Side-chain swaps in a minibinder against a D-Ala-D-Ala carboxypeptidase

A tryptophan on a target helix, touched by both helices of the starting binder, was the landmark of this site. The target was a serine-type D-Ala-D-Ala carboxypeptidase from Candidatus Pelagibacteraceae, and the binder was a 67-residue miniprotein. Every structure and every verdict on binding came from prediction, not measurement.

Target sequence: MIKKIFIICFLFISVKSSALETSAKQAYLIDVLSGEVLFEKNKEQKISPASITKIMTAIVAFDLIKKGDLKLEEKFKVSKNAWRMSSKGFSSMFIMPNDRVSVENLLKGIIIVSGNDACIALAEGIAGTEEEFVNMMNNMAEKIGLSNTRFANSSGIYDGNNYSTVEDISKMSIYLINNFPNLYKYYSEKKFTWDRTGGAPITQGNRNPILYKDMGGDGIKTGYLNNSGYSLAATIKKNDRRILSVVSGTDSKNARSRETVRLLSYAENRFDLLKINKIDKNYKIKTWNLKQKTVQLELKNNIYLTIPKRKKNKLKIEIDHEKDILSSELKKGSPVSKLNIYYDNDLIKSEILYSSLNTEKENFFVRFLNSISLLIWG

Starting binder: SDREEYEEELDKLKKLAYALYDQIHEHREKNDDDDNGEGGNKLFEALFEALLKKMEELEEKMKKAEE

Structure prediction before any mutation:
Amino acid sequence: MIKKIFIICFLFISVKSSALETSAKQAYLIDVLSGEVLFEKNKEQKISPASITKIMTAIVAFDLIKKGDLKLEEKFKVSKNAWRMSSKGFSSMFIMPNDRVSVENLLKGIIIVSGNDACIALAEGIAGTEEEFVNMMNNMAEKIGLSNTRFANSSGIYDGNNYSTVEDISKMSIYLINNFPNLYKYYSEKKFTWDRTGGAPITQGNRNPILYKDMGGDGIKTGYLNNSGYSLAATIKKNDRRILSVVSGTDSKNARSRETVRLLSYAENRFDLLKINKIDKNYKIKTWNLKQKTVQLELKNNIYLTIPKRKKNKLKIEIDHEKDILSSELKKGSPVSKLNIYYDNDLIKSEILYSSLNTEKENFFVRFLNSISLLIWG
Amino acid sequence: SDREEYEEELDKLKKLAYALYDQIHEHREKNDDDDNGEGGNKLFEALFEALLKKMEELEEKMKKAEE
Repeated sequence: MIKKIFIICFLFISVKSSALETSAKQAYLIDVLSGEVLFEKNKEQKISPASITKIMTAIVAFDLIKKGDLKLEEKFKVSKNAWRMSSKGFSSMFIMPNDRVSVENLLKGIIIVSGNDACIALAEGIAGTEEEFVNMMNNMAEKIGLSNTRFANSSGIYDGNNYSTVEDISKMSIYLINNFPNLYKYYSEKKFTWDRTGGAPITQGNRNPILYKDMGGDGIKTGYLNNSGYSLAATIKKNDRRILSVVSGTDSKNARSRETVRLLSYAENRFDLLKINKIDKNYKIKTWNLKQKTVQLELKNNIYLTIPKRKKNKLKIEIDHEKDILSSELKKGSPVSKLNIYYDNDLIKSEILYSSLNTEKENFFVRFLNSISLLIWG
Repeated sequence: SDREEYEEELDKLKKLAYALYDQIHEHREKNDDDDNGEGGNKLFEALFEALLKKMEELEEKMKKAEE
């Protein structure tokens, strides 16, 4: 009994002459509207998120505000727990025990200043204790689908049970932007002045380098811990295109800024975002025995594609009708056909085209005459 | 009154805490660390804990004076 062992030799000729590289230990780069991932490095490796945790703290508060369960002008009493964050040398808004601080000021302190004291005050005000607020953070993480993320505190100070990934941070960041567009505007503010009760005002700057690069940067959050290095979730927006990067594990602030700008620039300079409209006059099908001679179709949503620059000629967009002629009555919103998109002859996207109107059968006499015509002339 | 005296002392302690905050803020700005906590000063920590303890004692005294 002879077993033939098939040795399949794959000769791989490497053509890596100018591949994108980063000194960051983890990285993620996405064109937000298309969902196209343009670069990834160790995207599922668990990291300590540091102050990037504060994105989730803000999301929980923003969600309550959106629902009408929390108001920006509502004031929370500052506990000694919040105050102790400052005495331990963590970044702080510098709020005092027994002061009453508005939700808006606490959020600005969290977002702009990375105030760890503000995180405690907000968490206790919303949920009674930080521990209960952390439950709310983890429930929100599950809702968003952050399957490699767990929060252990509201601020991101080191805890072994506080972890995420650059991929999950990207998902969380996109959720923030998409669900809270008005409240997201705090992330682009360059400074925050806290008007201290019984003291002089204190002004602190936003440390996000992307706000100062003149690239359309409008958020999001920096982080640093000795054990995980420097991190940044940063995004730029130009002409309705949004590019998001998450960088983690750089050796310095300058490296964090440099690698972030490099990734965002790579996406902007190498790729175009193309929009395929939901509605187009060419989305139609002919009919037989219906009152409507053609039926206009539409996509559910606009389609966004990210393709290499100057490669539009490799795209081919086709409507794939199962039938060349529609003879069945349709209700508005019924699926009819597909819009197929090919890049370099490979199908890359297929979306359903829906009827934009109700159709009606022709009256009996017209249908009868059409049937007779078909029978005579075939 | 005793309550008025305690309130005035609490106000003085709060002003001292703001002075300590200003020192911490200047120290942190010099070191430019984000979230690590290593920018703290053990003297400031000790002063803050002592200050917090004194403020708590005054608040308890004010609570008893109301009873």

In the starting model, the binder's first helix lay across the target's Trp83, Phe94 and Met96. An acidic loop reached toward the target's Ser51, Lys54, Arg207, Lys253 and Arg256, and the second helix ran along its Lys80, Trp83 and Arg84. Each candidate was made from the running best and compared with it.

1. The binder received leucine in place of Ile24, which rested on the target's Phe94, and aspartate in place of Asn36, which hydrogen-bonded to the target's Asn226 backbone. The pair was predicted to be neutral and was not kept. Leu24 only grazed Phe94. Asp36 bonded to the target's Ser51 and paired with its Lys54, while the binder's Asp35 lost that salt bridge, suggesting that one carboxylate had merely replaced another.

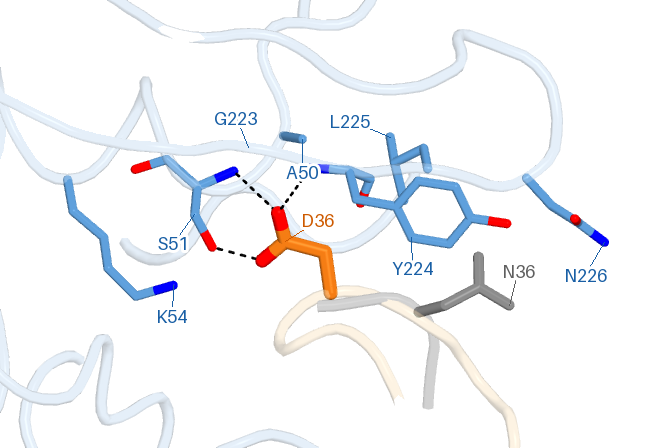
Aspartate in place of Asn36 near the target's Ser51, Lys54 and Asn226, with the old side chain gray, the new one orange and target residues blue. These views use one predicted model apiece and draw its polar contacts as dashes; the text counts only contacts that most of the models share.

2. Serine in place of Asp34 came with lysine in place of Leu52. On the target, the aspartate had met Tyr224 and Arg256, and the leucine Lys80 and Trp83. The modelled interface deteriorated, and both swaps were dropped. No reliable pose emerged, but losing the salt bridge to Arg256 or adding positive charge beside Lys80 could have been responsible.

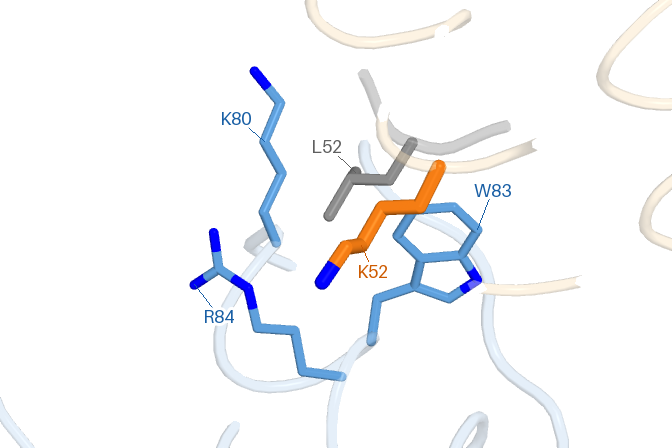
Lysine in place of Leu52, with the target's Lys80, Trp83 and Arg84.

3. This candidate carried aspartate in place of Ala17, isoleucine in place of Leu51 and aspartate in place of Glu59. Ala17 had touched the target's Met96, Glu59 had bonded to its Asn98, and Leu51 had no steady partner. The set was predicted to be deleterious and was discarded. Asp17 hydrogen-bonded to the target's Trp83, and Asp59 paired with its Lys80. These contacts did not explain the decline, although burying a charge against Met96 may have been costly.

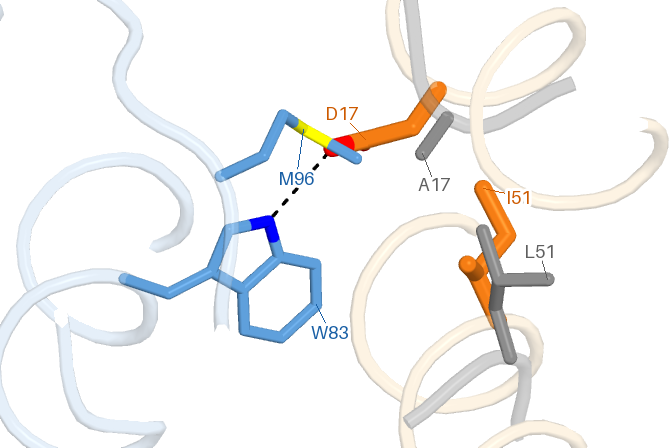
Aspartate in place of Ala17 and isoleucine in place of Leu51, with the target's Trp83 and Met96.

4. The second helix took leucine in place of Phe48, which lay against the target's Trp83 and Ser87, and phenylalanine in place of Leu51, which lacked a lasting contact. The modelled interface was essentially unchanged, so the running best stood. Leu48 kept both partners and Phe51 found none, suggesting that position 48 did not require an aromatic ring.

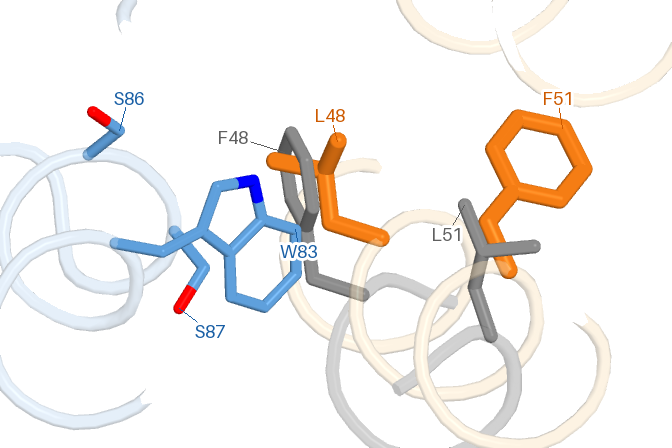
Leucine in place of Phe48 and phenylalanine in place of Leu51, beside the target's Trp83, Ser86 and Ser87.

5. Glutamate in place of Lys15, glutamine in place of Glu49 and histidine in place of Leu51 were tried together. Lys15 had brushed the target's Gly198, Glu49 had formed a salt bridge with its Arg84, and Leu51 was unengaged. The prediction was deleterious, and nothing was kept. The binder could not be placed with confidence; the loss of the charge facing Arg84 was one possible cause.

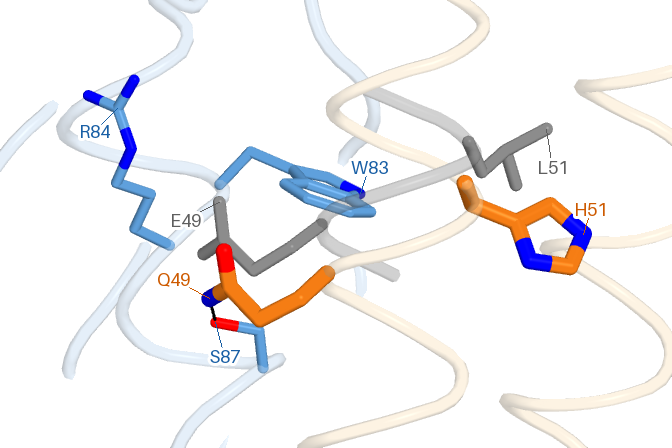
Glutamine in place of Glu49 and histidine in place of Leu51, near the target's Trp83, Arg84 and Ser87.

6. The swaps were lysine in place of Ala17, aspartate in place of Glu45 and glutamate in place of the unengaged Leu51. Ala17 and Glu45 had touched the target's Met96 and Lys88, respectively. The modelled interface deteriorated sharply, and the candidate was set aside without a dependable pose. Lysine may have crowded Met96, and a charge at position 51 may have disturbed the binder's own packing.

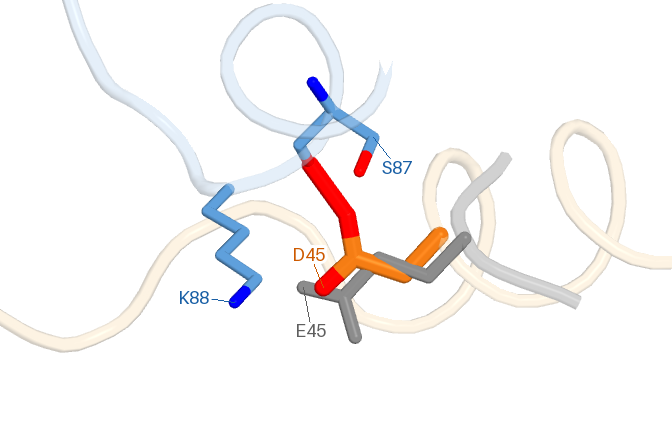
Aspartate in place of Glu45, with the target's Ser87 and Lys88.

7. Leucine in place of Tyr21 accompanied arginine in place of Phe48. Both rings had contacted the target's Trp83, with the tyrosine also hydrogen-bonding to it and covering the target's Phe94 and Met96. Predicted to be deleterious, the pair was not retained. Its contacts were uncertain, but giving up a hydrogen bond and bringing charge onto a largely nonpolar patch were both plausible costs.

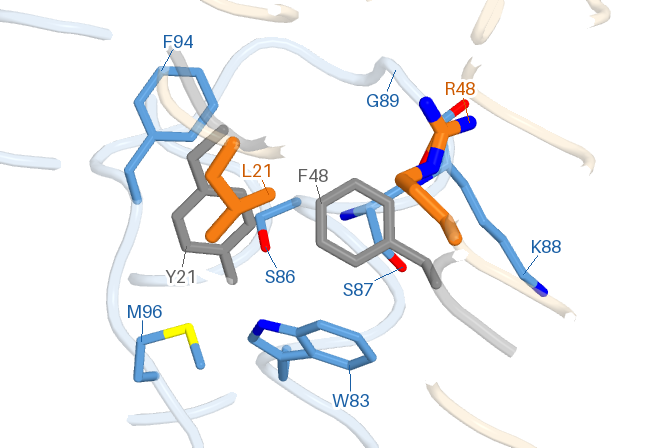
Leucine in place of Tyr21 and arginine in place of Phe48, around the target's Trp83, Ser87, Phe94 and Met96.

8. This candidate had glutamate in place of both Arg28 and Leu52. The arginine had rested on the target's Ser91, close to its like-charged Arg207, and the leucine on the target's Lys80 and Trp83. The modelled interface deteriorated, leaving the running best unchanged. No trustworthy pose was available, and simple charge matching, which should have favored both swaps, did not explain the result.

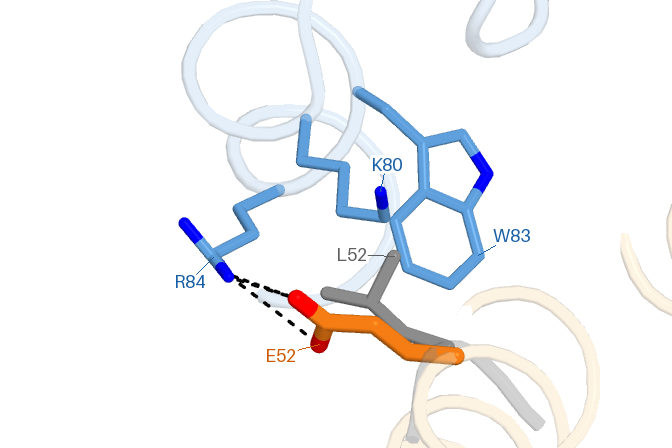
Glutamate in place of Leu52, with the target's Lys80, Trp83 and Arg84.

9. The loop received tryptophan in place of Asp35 and threonine in place of Gly40. Asp35 had bonded to the target's Ser51, Ser91, Ser114 and Lys54, while Gly40 skimmed its Lys88 and Gly89. These swaps were predicted to be deleterious and were dropped. The pose was unresolved. A bulky indole probably suited the polar pocket poorly, though losing glycine's flexibility could also have mattered.

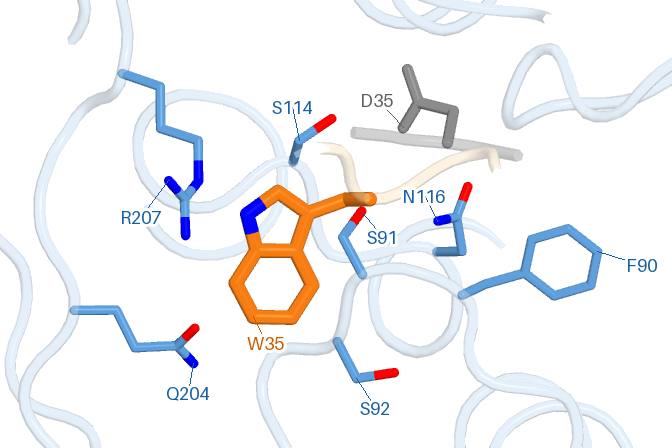
Tryptophan in place of Asp35, laid onto the earlier design's pose among the target's Phe90, Ser91, Ser114 and Arg207.

10. Tyrosine in place of His25 was combined with aspartate in place of Asn36. On the target, the histidine had nestled against Phe94, Ile202 and Gln204, and the asparagine against Asn226. The modelled interface deteriorated, and neither swap was kept. No firm pose emerged, but the same aspartate had appeared in a neutral candidate, so the larger ring at position 25 was the likelier cause.

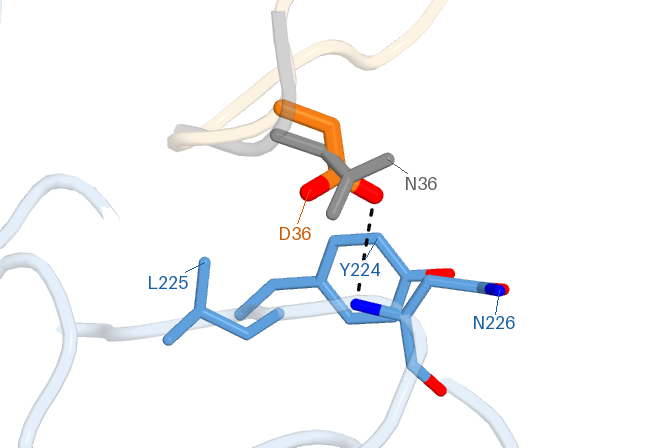
Aspartate in place of Asn36, with the target's Tyr224, Leu225 and Asn226.

11. The binder took asparagine in place of Tyr18 and lysine in place of Glu38. The tyrosine had covered the target's Met96 and its loop from Arg196 to Gly199, and the glutamate had bonded to its Asn226. The modelled interface improved, and this candidate became the running best. Asn18 hydrogen-bonded to the target's Arg196 and to the backbone of Thr197 and Gly198. Lys38 kept the bond to Asn226, and the binder's Lys14 reached Thr197. A small amide may have fitted the exposed backbone better, although the charge reversal could have contributed.

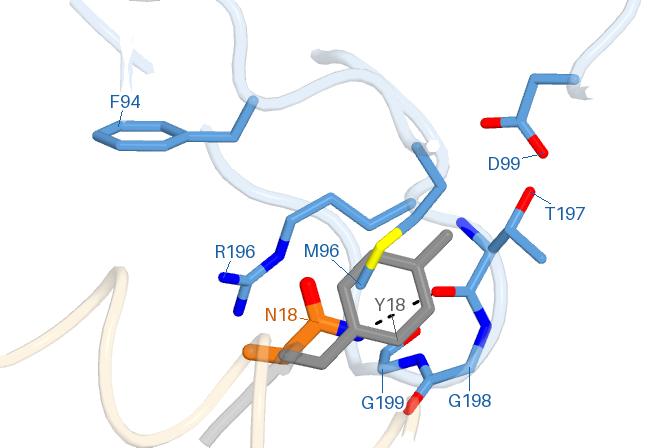
Asparagine in place of Tyr18, beside the target's Met96 and Arg196 to Gly199.

12. Asparagine in place of Asp35 came with isoleucine in place of Glu49. The two acids had formed salt bridges with the target's Lys54 and Arg84, respectively, and Asp35 also bonded to its Ser51. The pair was predicted to be deleterious and was discarded. Asn35 only brushed the target's Tyr224, and Ile49 scarcely reached its Trp83. Losing either charge pair, or both, probably accounted for the decline.

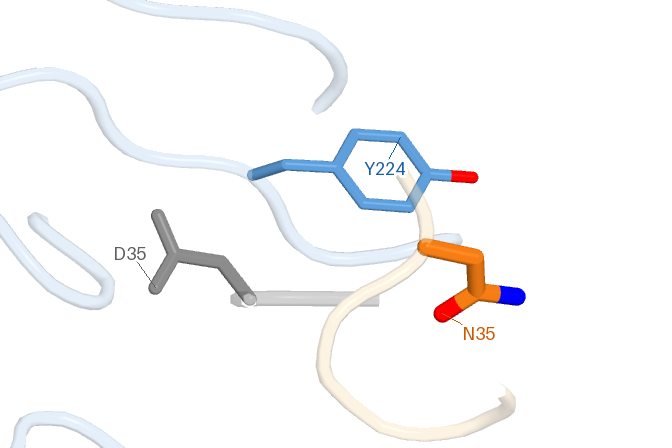
Asparagine in place of Asp35 near the target's Tyr224, with the old binder laid onto the new pose.

13. This candidate carried serine in place of Asp33, glutamate in place of Leu52 and asparagine in place of Glu56. On the target, Asp33 had engaged Lys221 and Thr222, Leu52 had touched Lys80, Trp83 and Pro97, and Glu56 had paired with Lys80. The set was predicted to be beneficial and was carried forward. In a shifted pose, the Ser33 backbone bonded to the target's Arg207, and Asn56 to its Lys80. Glu52 still lay along Lys80 and Trp83 while adding a salt bridge to the target's Arg84, though the binder's Asp35 lost its hydrogen bonds to the target's Ser51. Because Glu52 had also appeared in candidate 8, any benefit from it presumably depended on context or had been masked by the loss of Arg28.

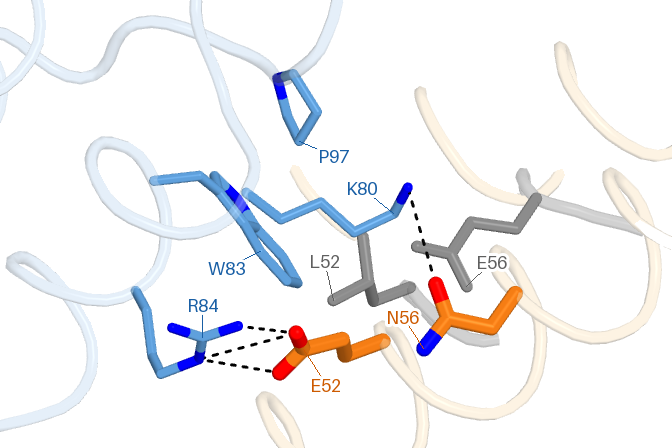
Glutamate in place of Leu52 and asparagine in place of Glu56, with the target's Lys80, Trp83, Arg84 and Pro97.

14. The first helix received glycine in place of Ala17, which touched the target's Met96, and histidine in place of Tyr21, which spanned its Trp83, Ser86 and Phe94 to Met96. The modelled interface improved, giving a new running best. His21 preserved the hydrogen bond to Trp83 and the packing against Phe94 and Met96, while Gly17 made little contact. The binder's Lys14 gained bonds to the target's Asp99 and Thr197, and Asn18 settled against the target's Gly198. Smaller side chains may have let the helix sit closer, but neither swap was tested alone.

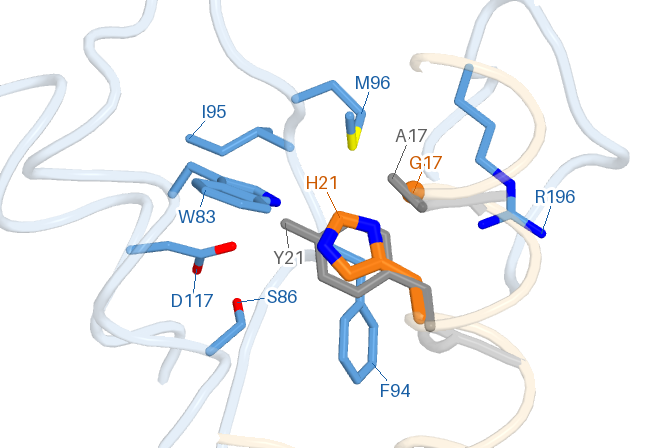
Histidine in place of Tyr21 and glycine in place of Ala17, near the target's Trp83, Phe94 and Met96.

Candidate 14 was the best design overall, with a confidently modelled interface predicted to be far better than the starting one. It combined the swaps of candidates 11, 13 and 14.

Final binder: SDREEYEEELDKLKKLGNALHDQIHEHREKNDSDDNGKGGNKLFEALFEALEKKMNELEEKMKKAEE

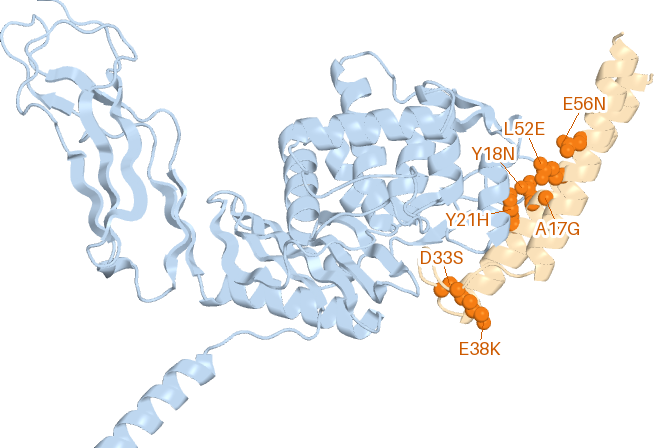
The whole final complex, with the target pale blue, the binder pale orange and side chains that differ from the start as orange spheres.

Since swaps always came in groups, preferences at single positions remained inferences. On the binder's first helix, the predictions favored a tiny residue at 17, a small amide at 18 facing the target's Arg196 loop, and a hydrogen-bonding ring at 21 against its Trp83, with the binder's Lys14, His25 and Arg28 retained. In the binder's loop, they favored keeping the acids at 32, 34 and 35 for the target's basic, serine-lined pocket. On the second helix, they favored a hydrophobic side chain at 48 against Trp83, and acidic or polar ones at 49, 52 and 56 near the target's Lys80 and Arg84. They disfavored candidates with charge at 17, positive charge at 48 or 52, a polar residue at 51, a larger ring at 25, or no acid at 34, 35 or 49.